Interviewer: The target is a DUF6966 domain-containing protein from Enterobacterales, possibly a single domain of it. Its site combines loops with neighboring helical surface that carries acidic and amide side chains.

The target sequence is: MKTKIQKLLFSIQLLLLENEQQEWAKRFELFSKQLDVDYKKTLLEIKGIFAGAGSFNDLVLHKKGEMLKSENNELNMLQDKLYDVLKEEILKIKIQ

The starting minibinder, of 87 residues, is: NSNLTIRGTARDFYELYEGKVRKKARRFYGIENYELSKDDLLVFFKELIKLLKENGFDTSELEREVREAAAKPYEHLQDLARRVLNN

Structure prediction before any mutation:
Amino acid sequence: MKTKIQKLLFSIQLLLLENEQQEWAKRFELFSKQLDVDYKKTLLEIKGIFAGAGSFNDLVLHKKGEMLKSENNELNMLQDKLYDVLKEEILKIKIQ
Amino acid sequence: NSNLTIRGTARDFYELYEGKVRKKARRFYGIENYELSKDDLLVFFKELIKLLKENGFDTSELEREVREAAAKPYEHLQDLARRVLNN
Repeated sequence: MKTKIQKLLFSIQLLLLENEQQEWAKRFELFSKQLDVDYKKTLLEIKGIFAGAGSFNDLVLHKKGEMLKSENNELNMLQDKLYDVLKEEILKIKIQ
Repeated sequence: NSNLTIRGTARDFYELYEGKVRKKARRFYGIENYELSKDDLLVFFKELIKLLKENGFDTSELEREVREAAAKPYEHLQDLARRVLNN
């Protein structure tokens, strides 16, 4: 499971870098490394970035005045996958 | 720069942004008919202004209107959003 989450974080990091979201991309790089150090705490921290106004969930990619339709569709898919995996894994850890 | 282009840009962005926010409300809170909060609208306008500037539009009047509406009760931001999106 950890490696699957880290692959998702890496896919998100690359998409963010390619679309001028360097601050978010740095956070995702750090999350991937932090999963090796404190797995449970890091899962909770990653899930937390989806909450609140202006959060990662609310991010819309645009570049040079254009809405990036294909890139936003990919971001939505990756956001959905990551959120679902985090929710499932956190539940498993709580039960154990 | 035309009023239709500005409105078209605002409508396209709002549709995508609102969709993300409503999905979050359903997933986190089980709310099916979430109404965007004041904070949600402030973020909307902040990002819309960036997008309009990237397109070369003069956003100085909109920036002023957002600042003024932000200092007032919530419905003033709702009214501003309605004006920008529809007329």

How are the mutants judged?

Designer: Each is compared with the parent, the best design so far. All structures and outcomes are computed, and none is confirmed by experiment.

Interviewer: Does Val21Tyr, in the binder's first helix, make a better or a worse binder?

Designer: A far worse one, by prediction. Val21 only grazes target Asn57 and Asp58, and with tyrosine the complex cannot be modelled reliably. The large ring may simply not fit.

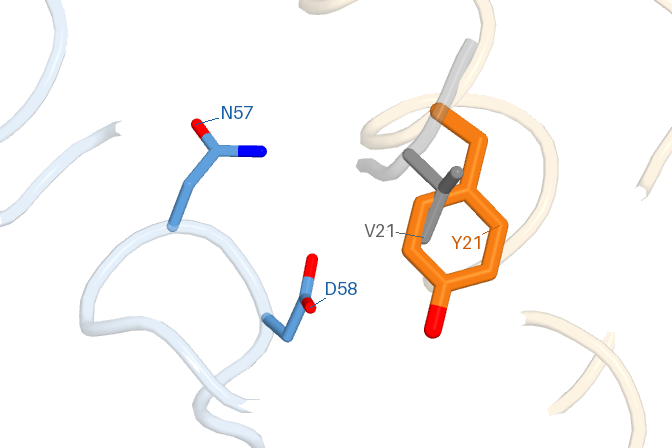
Val21Tyr beside target Asn57 and Asp58, with the old side chain gray, the new one orange and target residues blue. These views use one predicted model apiece and draw its polar contacts as dashes; the discussion ignores those that don't recur across predictions.

Interviewer: Does the Lys24Ala mutant bind more tightly than the parent?

Designer: No, predicted binding is weaker. Lys24, also in the first helix, forms a salt bridge with target Asp58 and a hydrogen bond to the Gly52 backbone. Alanine keeps only the packing against target Asn57, so reach and positive charge probably matter here.

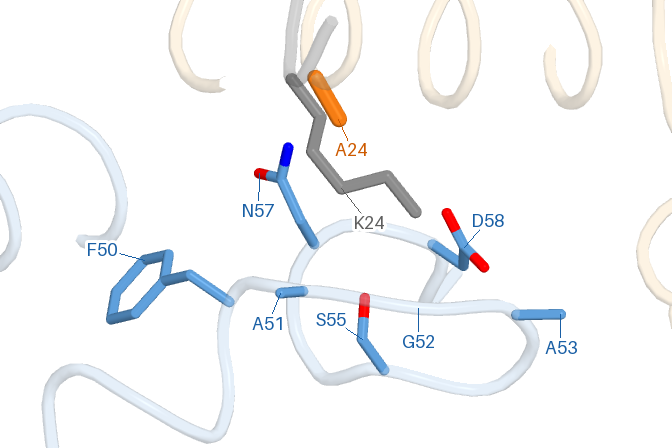
Lys24Ala with target Gly52, Asn57 and Asp58.

Interviewer: Does Leu51Ile, in the second helix, bind less well?

Designer: No, it is predicted to bind far better, and it becomes the parent. Leucine touches target His62, Gly65 and Met67, while isoleucine touches only His62. Binder Asn55 gains contact with target Lys64, but other contacts disappear, leaving the large gain unexplained.

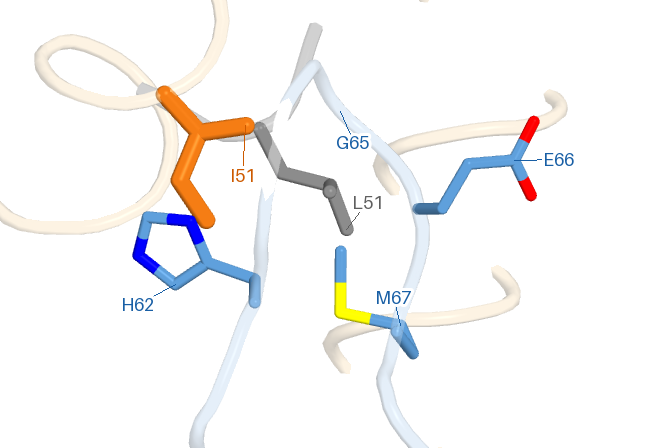
Leu51Ile with target His62, Gly65 and Met67.

Interviewer: Is the binder better or worse with Lys20Arg, in the first helix?

Designer: Far worse, in the prediction. Arginine gains hydrogen bonds to target Asn72 but loses lysine's bond to Asn76 and its packing against Leu59 and Val60. The charge is the same, so lysine's slimmer tip probably fits better.

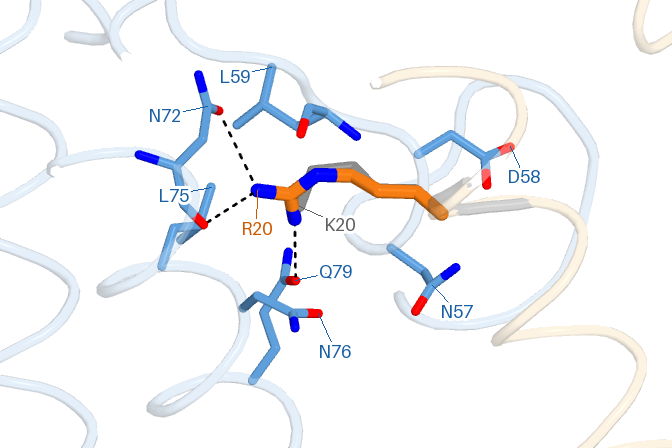
Lys20Arg with target Leu59, Asn72, Asn76 and Gln79.

Interviewer: Does Asp40Thr, in the second helix, tighten binding?

Designer: No, computed binding is much weaker. Asp40 lies near the similarly charged target Asp58, while threonine just brushes target Ala53. Removing a repulsion would ordinarily help, so the contacts don't explain this.

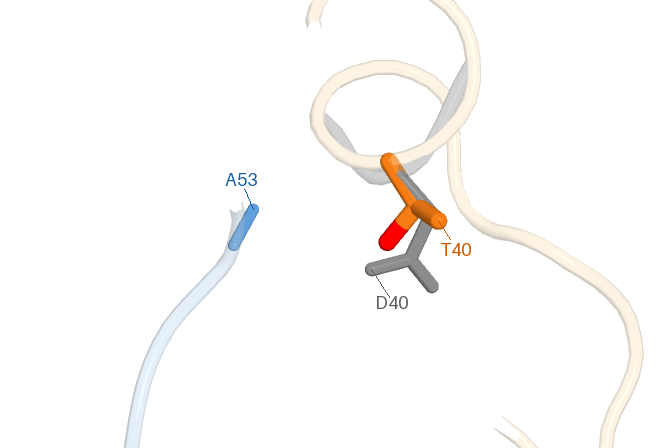
Asp40Thr with target Ala53.

Interviewer: Does Glu54Gln, further along that helix, weaken binding?

Designer: No, it is expected to bind about as well, and the parent stays. Both side chains only skim target His62 here, so the charge seems to contribute little.

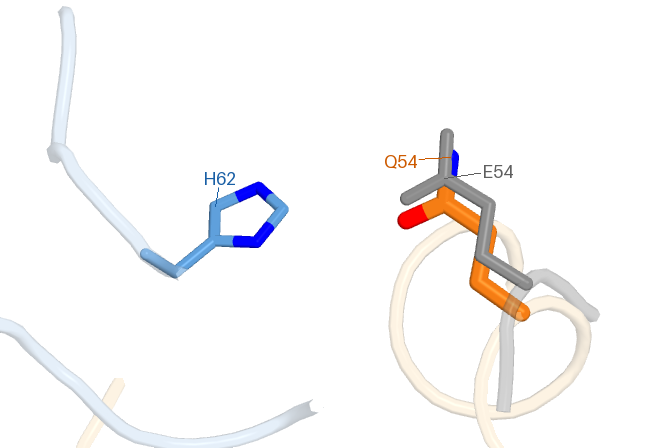
Glu54Gln with target His62.

Interviewer: Does Lys23Gln, in the first helix, help or hurt?

Designer: It greatly hurts predicted binding. Lysine forms a salt bridge with target Asp80 and a hydrogen bond to Asn76. Neutral glutamine offers only a hydrogen bond to Asp80, which suggests this acidic spot prefers a positive partner.

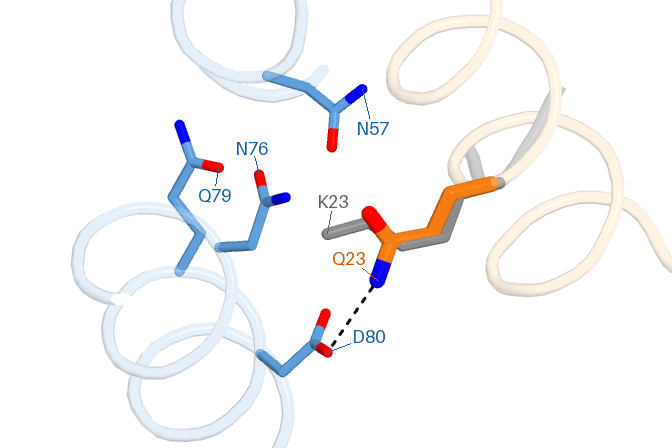
Lys23Gln with target Asn76 and Asp80.

Interviewer: Does Lys23Arg/Arg27Tyr bind more tightly than the parent?

Designer: No, predicted binding is far weaker, with no dependable bound arrangement. In the parent, both positions pair with target Asp80, and binder Arg27 also pairs with target Asp84. Tyrosine cannot make salt bridges, but either replacement could be responsible.

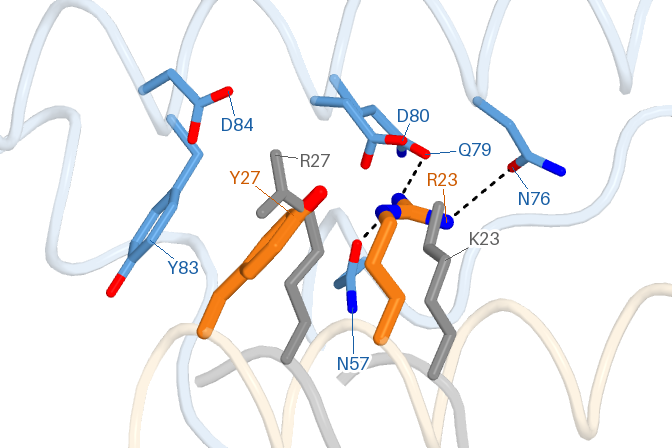
Lys23Arg/Arg27Tyr with target Asn76, Asp80, Tyr83 and Asp84.

Interviewer: Does Phe28Glu, in the first helix, bind less well?

Designer: No, it is predicted to bind better, and it is carried forward. Phenylalanine rests against target Phe50 and Tyr83, whereas glutamate hydrogen-bonds to Tyr83. Binder Arg27 also trades its salt bridges for a hydrogen bond to target Asn57 and packing against Tyr83. Removing the ring may let this stretch settle more comfortably.

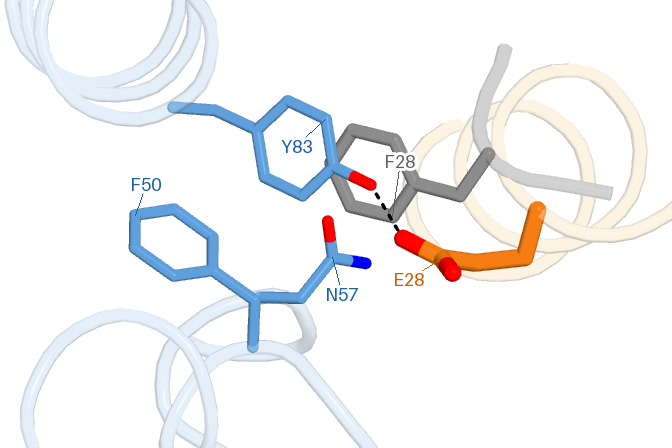
Phe28Glu with target Phe50, Asn57 and Tyr83.

Interviewer: Does the reversal Ile51Leu make a better or a worse binder?

Designer: A far worse one, as modelled. Leucine regains target Gly65 and Met67, while binder Asn55 loses target Lys64. Both directions favor isoleucine, perhaps because branching nearer the backbone suits this loop. Touching more residues need not help.

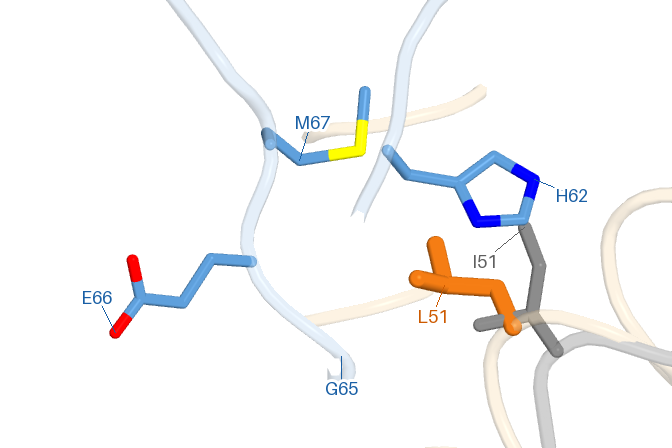
Ile51Leu with target His62, Gly65 and Met67.

Interviewer: Is binding tighter with Phe13Trp/Glu47His, spanning the first two helices?

Designer: No, it is predicted to be far weaker. In the parent, Phe13 makes hydrophobic contact with target Val60 and Met67, and Glu47 hydrogen-bonds to target His62. The mutant has no trustworthy placement, and the two effects cannot be separated.

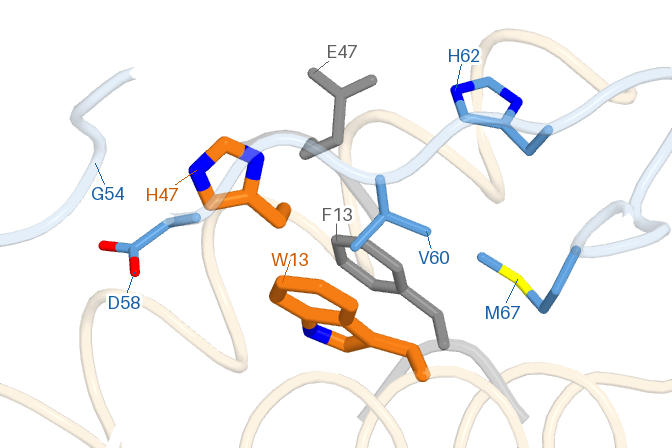
Phe13Trp/Glu47His with target Val60, His62 and Met67.

Interviewer: Does Phe13Val/Glu47His bind less well than the parent?

Designer: Yes, far less well by prediction, again without a reliable complex. Valine may be too small for the hydrophobic patch and tryptophan too large, but the shared Glu47His could equally explain both results.

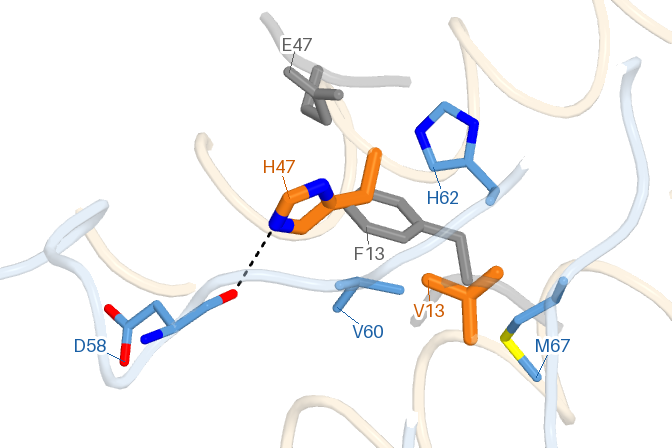
Phe13Val/Glu47His with target Asp58, Val60, His62 and Met67.

Interviewer: Is Lys24Arg/Asn55Ala a better or a worse binder?

Designer: A better one in the prediction, and both replacements join the parent. Arginine keeps lysine's bonds to target Asp58 and Gly52, and adds packing against Ala51 and Gly52. Alanine, in the second helix, gives up asparagine's hydrogen bond to the target Gly65 backbone and most contact with Lys64. Binder Arg27 also regains its salt bridge with target Asp80. Arginine's broader tip may suit the loop, but neither replacement can take sole credit.

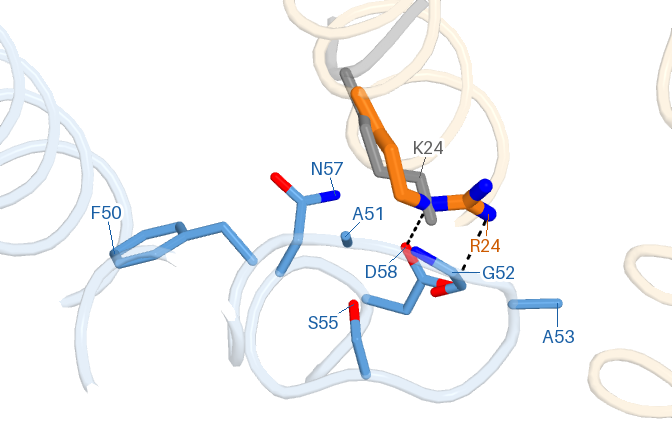
Lys24Arg with target Ala51, Gly52, Asn57 and Asp58.

Interviewer: Does Lys20Thr/Ile51Asn bind more tightly?

Designer: No, modelled binding is far weaker. Threonine keeps a backbone hydrogen bond to target Asn57 but loses lysine's bonds to Leu59, Asn76 and Gln79. Asparagine adds a bond to the target Gly65 backbone but loses Met67, which isoleucine reaches in this parent. Losing the lysine network is a plausible cause, though both replacements may contribute.

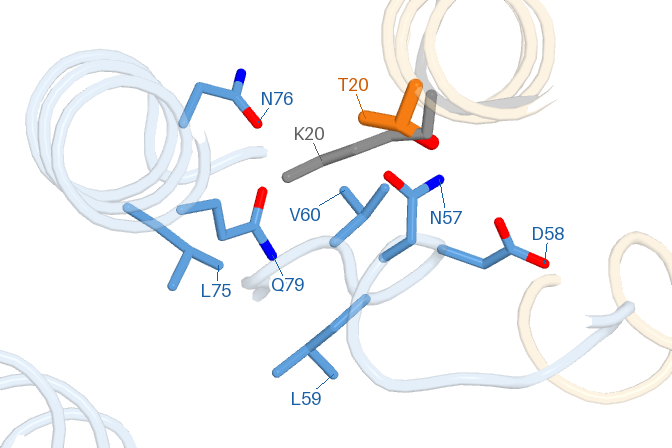
Lys20Thr with target Asn57, Leu59, Asn76 and Gln79.

Interviewer: Does Ala70Ser/Arg82Glu bind less well?

Designer: No, about as well by prediction, and the parent stays. These positions, in the binder's third and fourth helices, make no consistent target contact before or after.

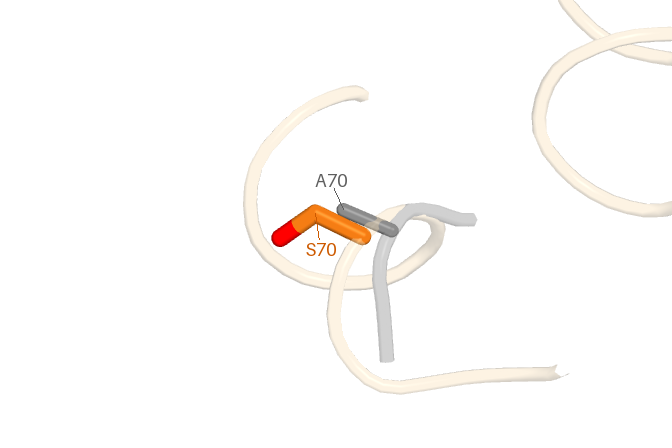
Ala70Ser, with no target residue close enough to draw.

Interviewer: Does Asp12Tyr, in the first helix, make the binder better or worse?

Designer: Neither; predicted binding stays comparable, and it isn't kept. Tyrosine leans on target Met67, which aspartate scarcely reaches, but the added contact brings no clear benefit.

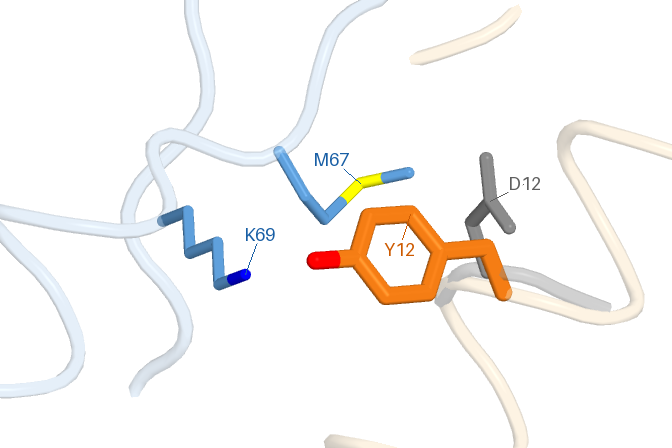
Asp12Tyr with target Met67 and Lys69.

Interviewer: Does Glu28Phe/Glu54Asn bind more tightly than the parent?

Designer: No, computed binding is weaker. Phenylalanine recovers target Phe50 and Tyr83 but loses glutamate's current hydrogen bond to the Gly52 backbone. The shorter asparagine loses the bonds that binder Glu54 now makes to target His62 and the Lys64 backbone. Either replacement could contribute.

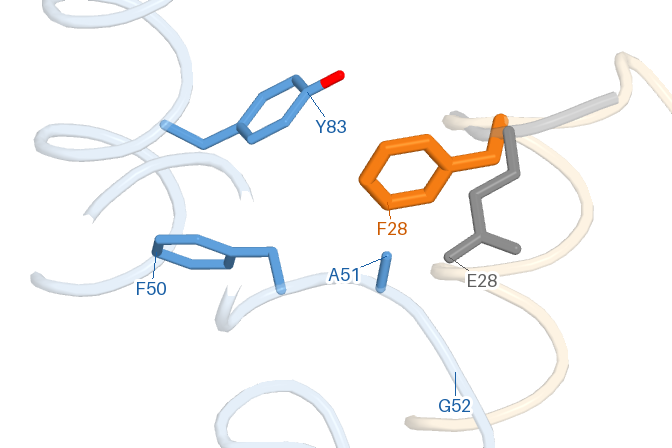
Glu28Phe with target Phe50, Ala51, Gly52 and Tyr83.

Interviewer: Does Glu28Ile bind less well?

Designer: No, it is expected to bind about equally, so glutamate stays. Isoleucine keeps contact with target Ala51 without the bond to Gly52. The earlier gain at this position therefore probably owes more to removing phenylalanine than to adding charge.

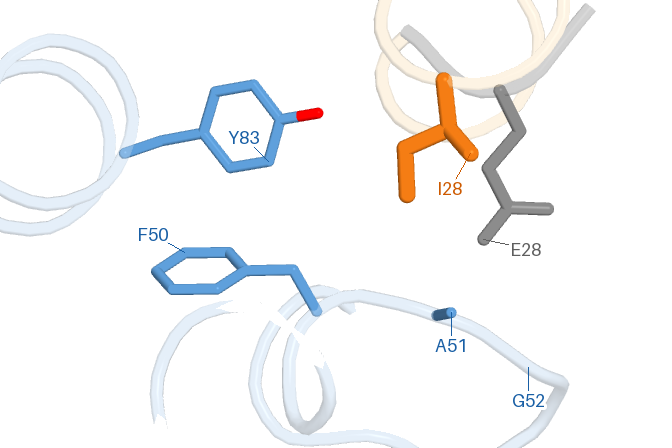
Glu28Ile with target Phe50, Ala51, Gly52 and Tyr83.

Interviewer: Is the binder better or worse with Phe13Ile/Glu54Lys?

Designer: Far worse, by prediction. Isoleucine loses target Val60 and hardly reaches Met67. Lysine forms a salt bridge with target Glu20 but drops the hydrogen bonds to His62 and Lys64. Both may loosen the hold on this loop, in unknown proportions.

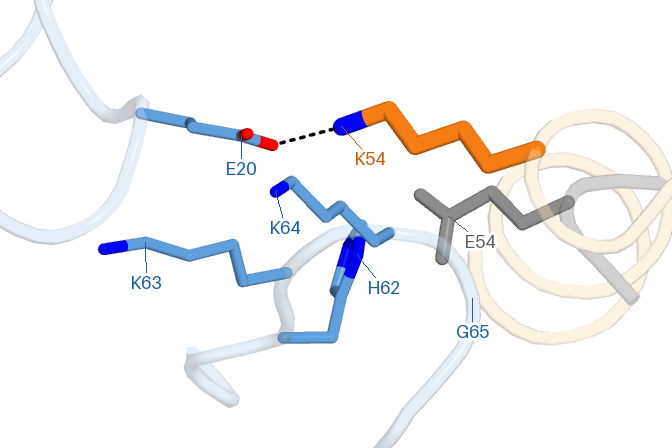
Glu54Lys with target Glu20, His62 and Lys64.

Interviewer: Which design ranks best overall?

Designer: The one carrying Lys24Arg/Phe28Glu/Leu51Ile/Asn55Ala. It is predicted to bind far better than the start, with a confidently modelled interface.

Its sequence is: NSNLTIRGTARDFYELYEGKVRKRARREYGIENYELSKDDLLVFFKELIKILKEAGFDTSELEREVREAAAKPYEHLQDLARRVLNN

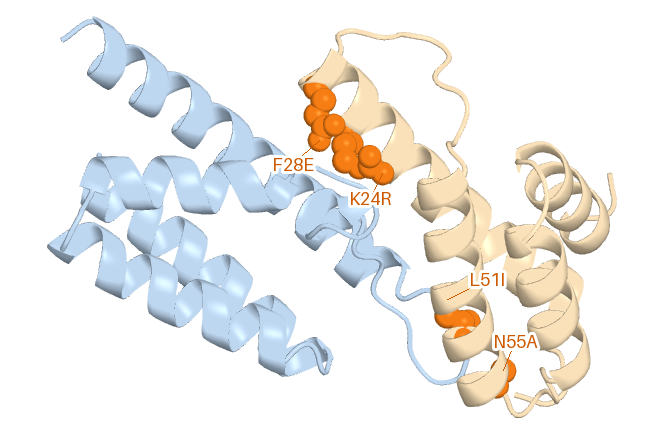
The final complex, with the target pale blue, the binder pale orange and side chains that differ from the start as orange spheres.

Interviewer: What does this target want from a binder?

Designer: The predictions favor long, positive side chains along the binder's first helix. Lysine specifically suits position 20, reaching target Leu59, Asn76 and Gln79. Binder Arg24 pairs with target Asp58, while binder Lys23 and Arg27 face target Asp80. Position 28 does better with glutamate than phenylalanine, and isoleucine serves about as well as glutamate.

Along the target's loop, the favored design covers Val60 and Met67 with the binder's hydrophobic Phe13 and Leu16. It prefers isoleucine to leucine at position 51, and offers target His62 hydrogen bonds from binder Glu47 and Glu54, though glutamine is tolerated at 54 in an earlier parent.

On the binder, the predictions argue against tyrosine at 21, threonine in place of Asp40, and removing the positive charge at 23 or 24. Replacing Phe13 or Glu47 also looks risky, though that evidence comes only from paired replacements.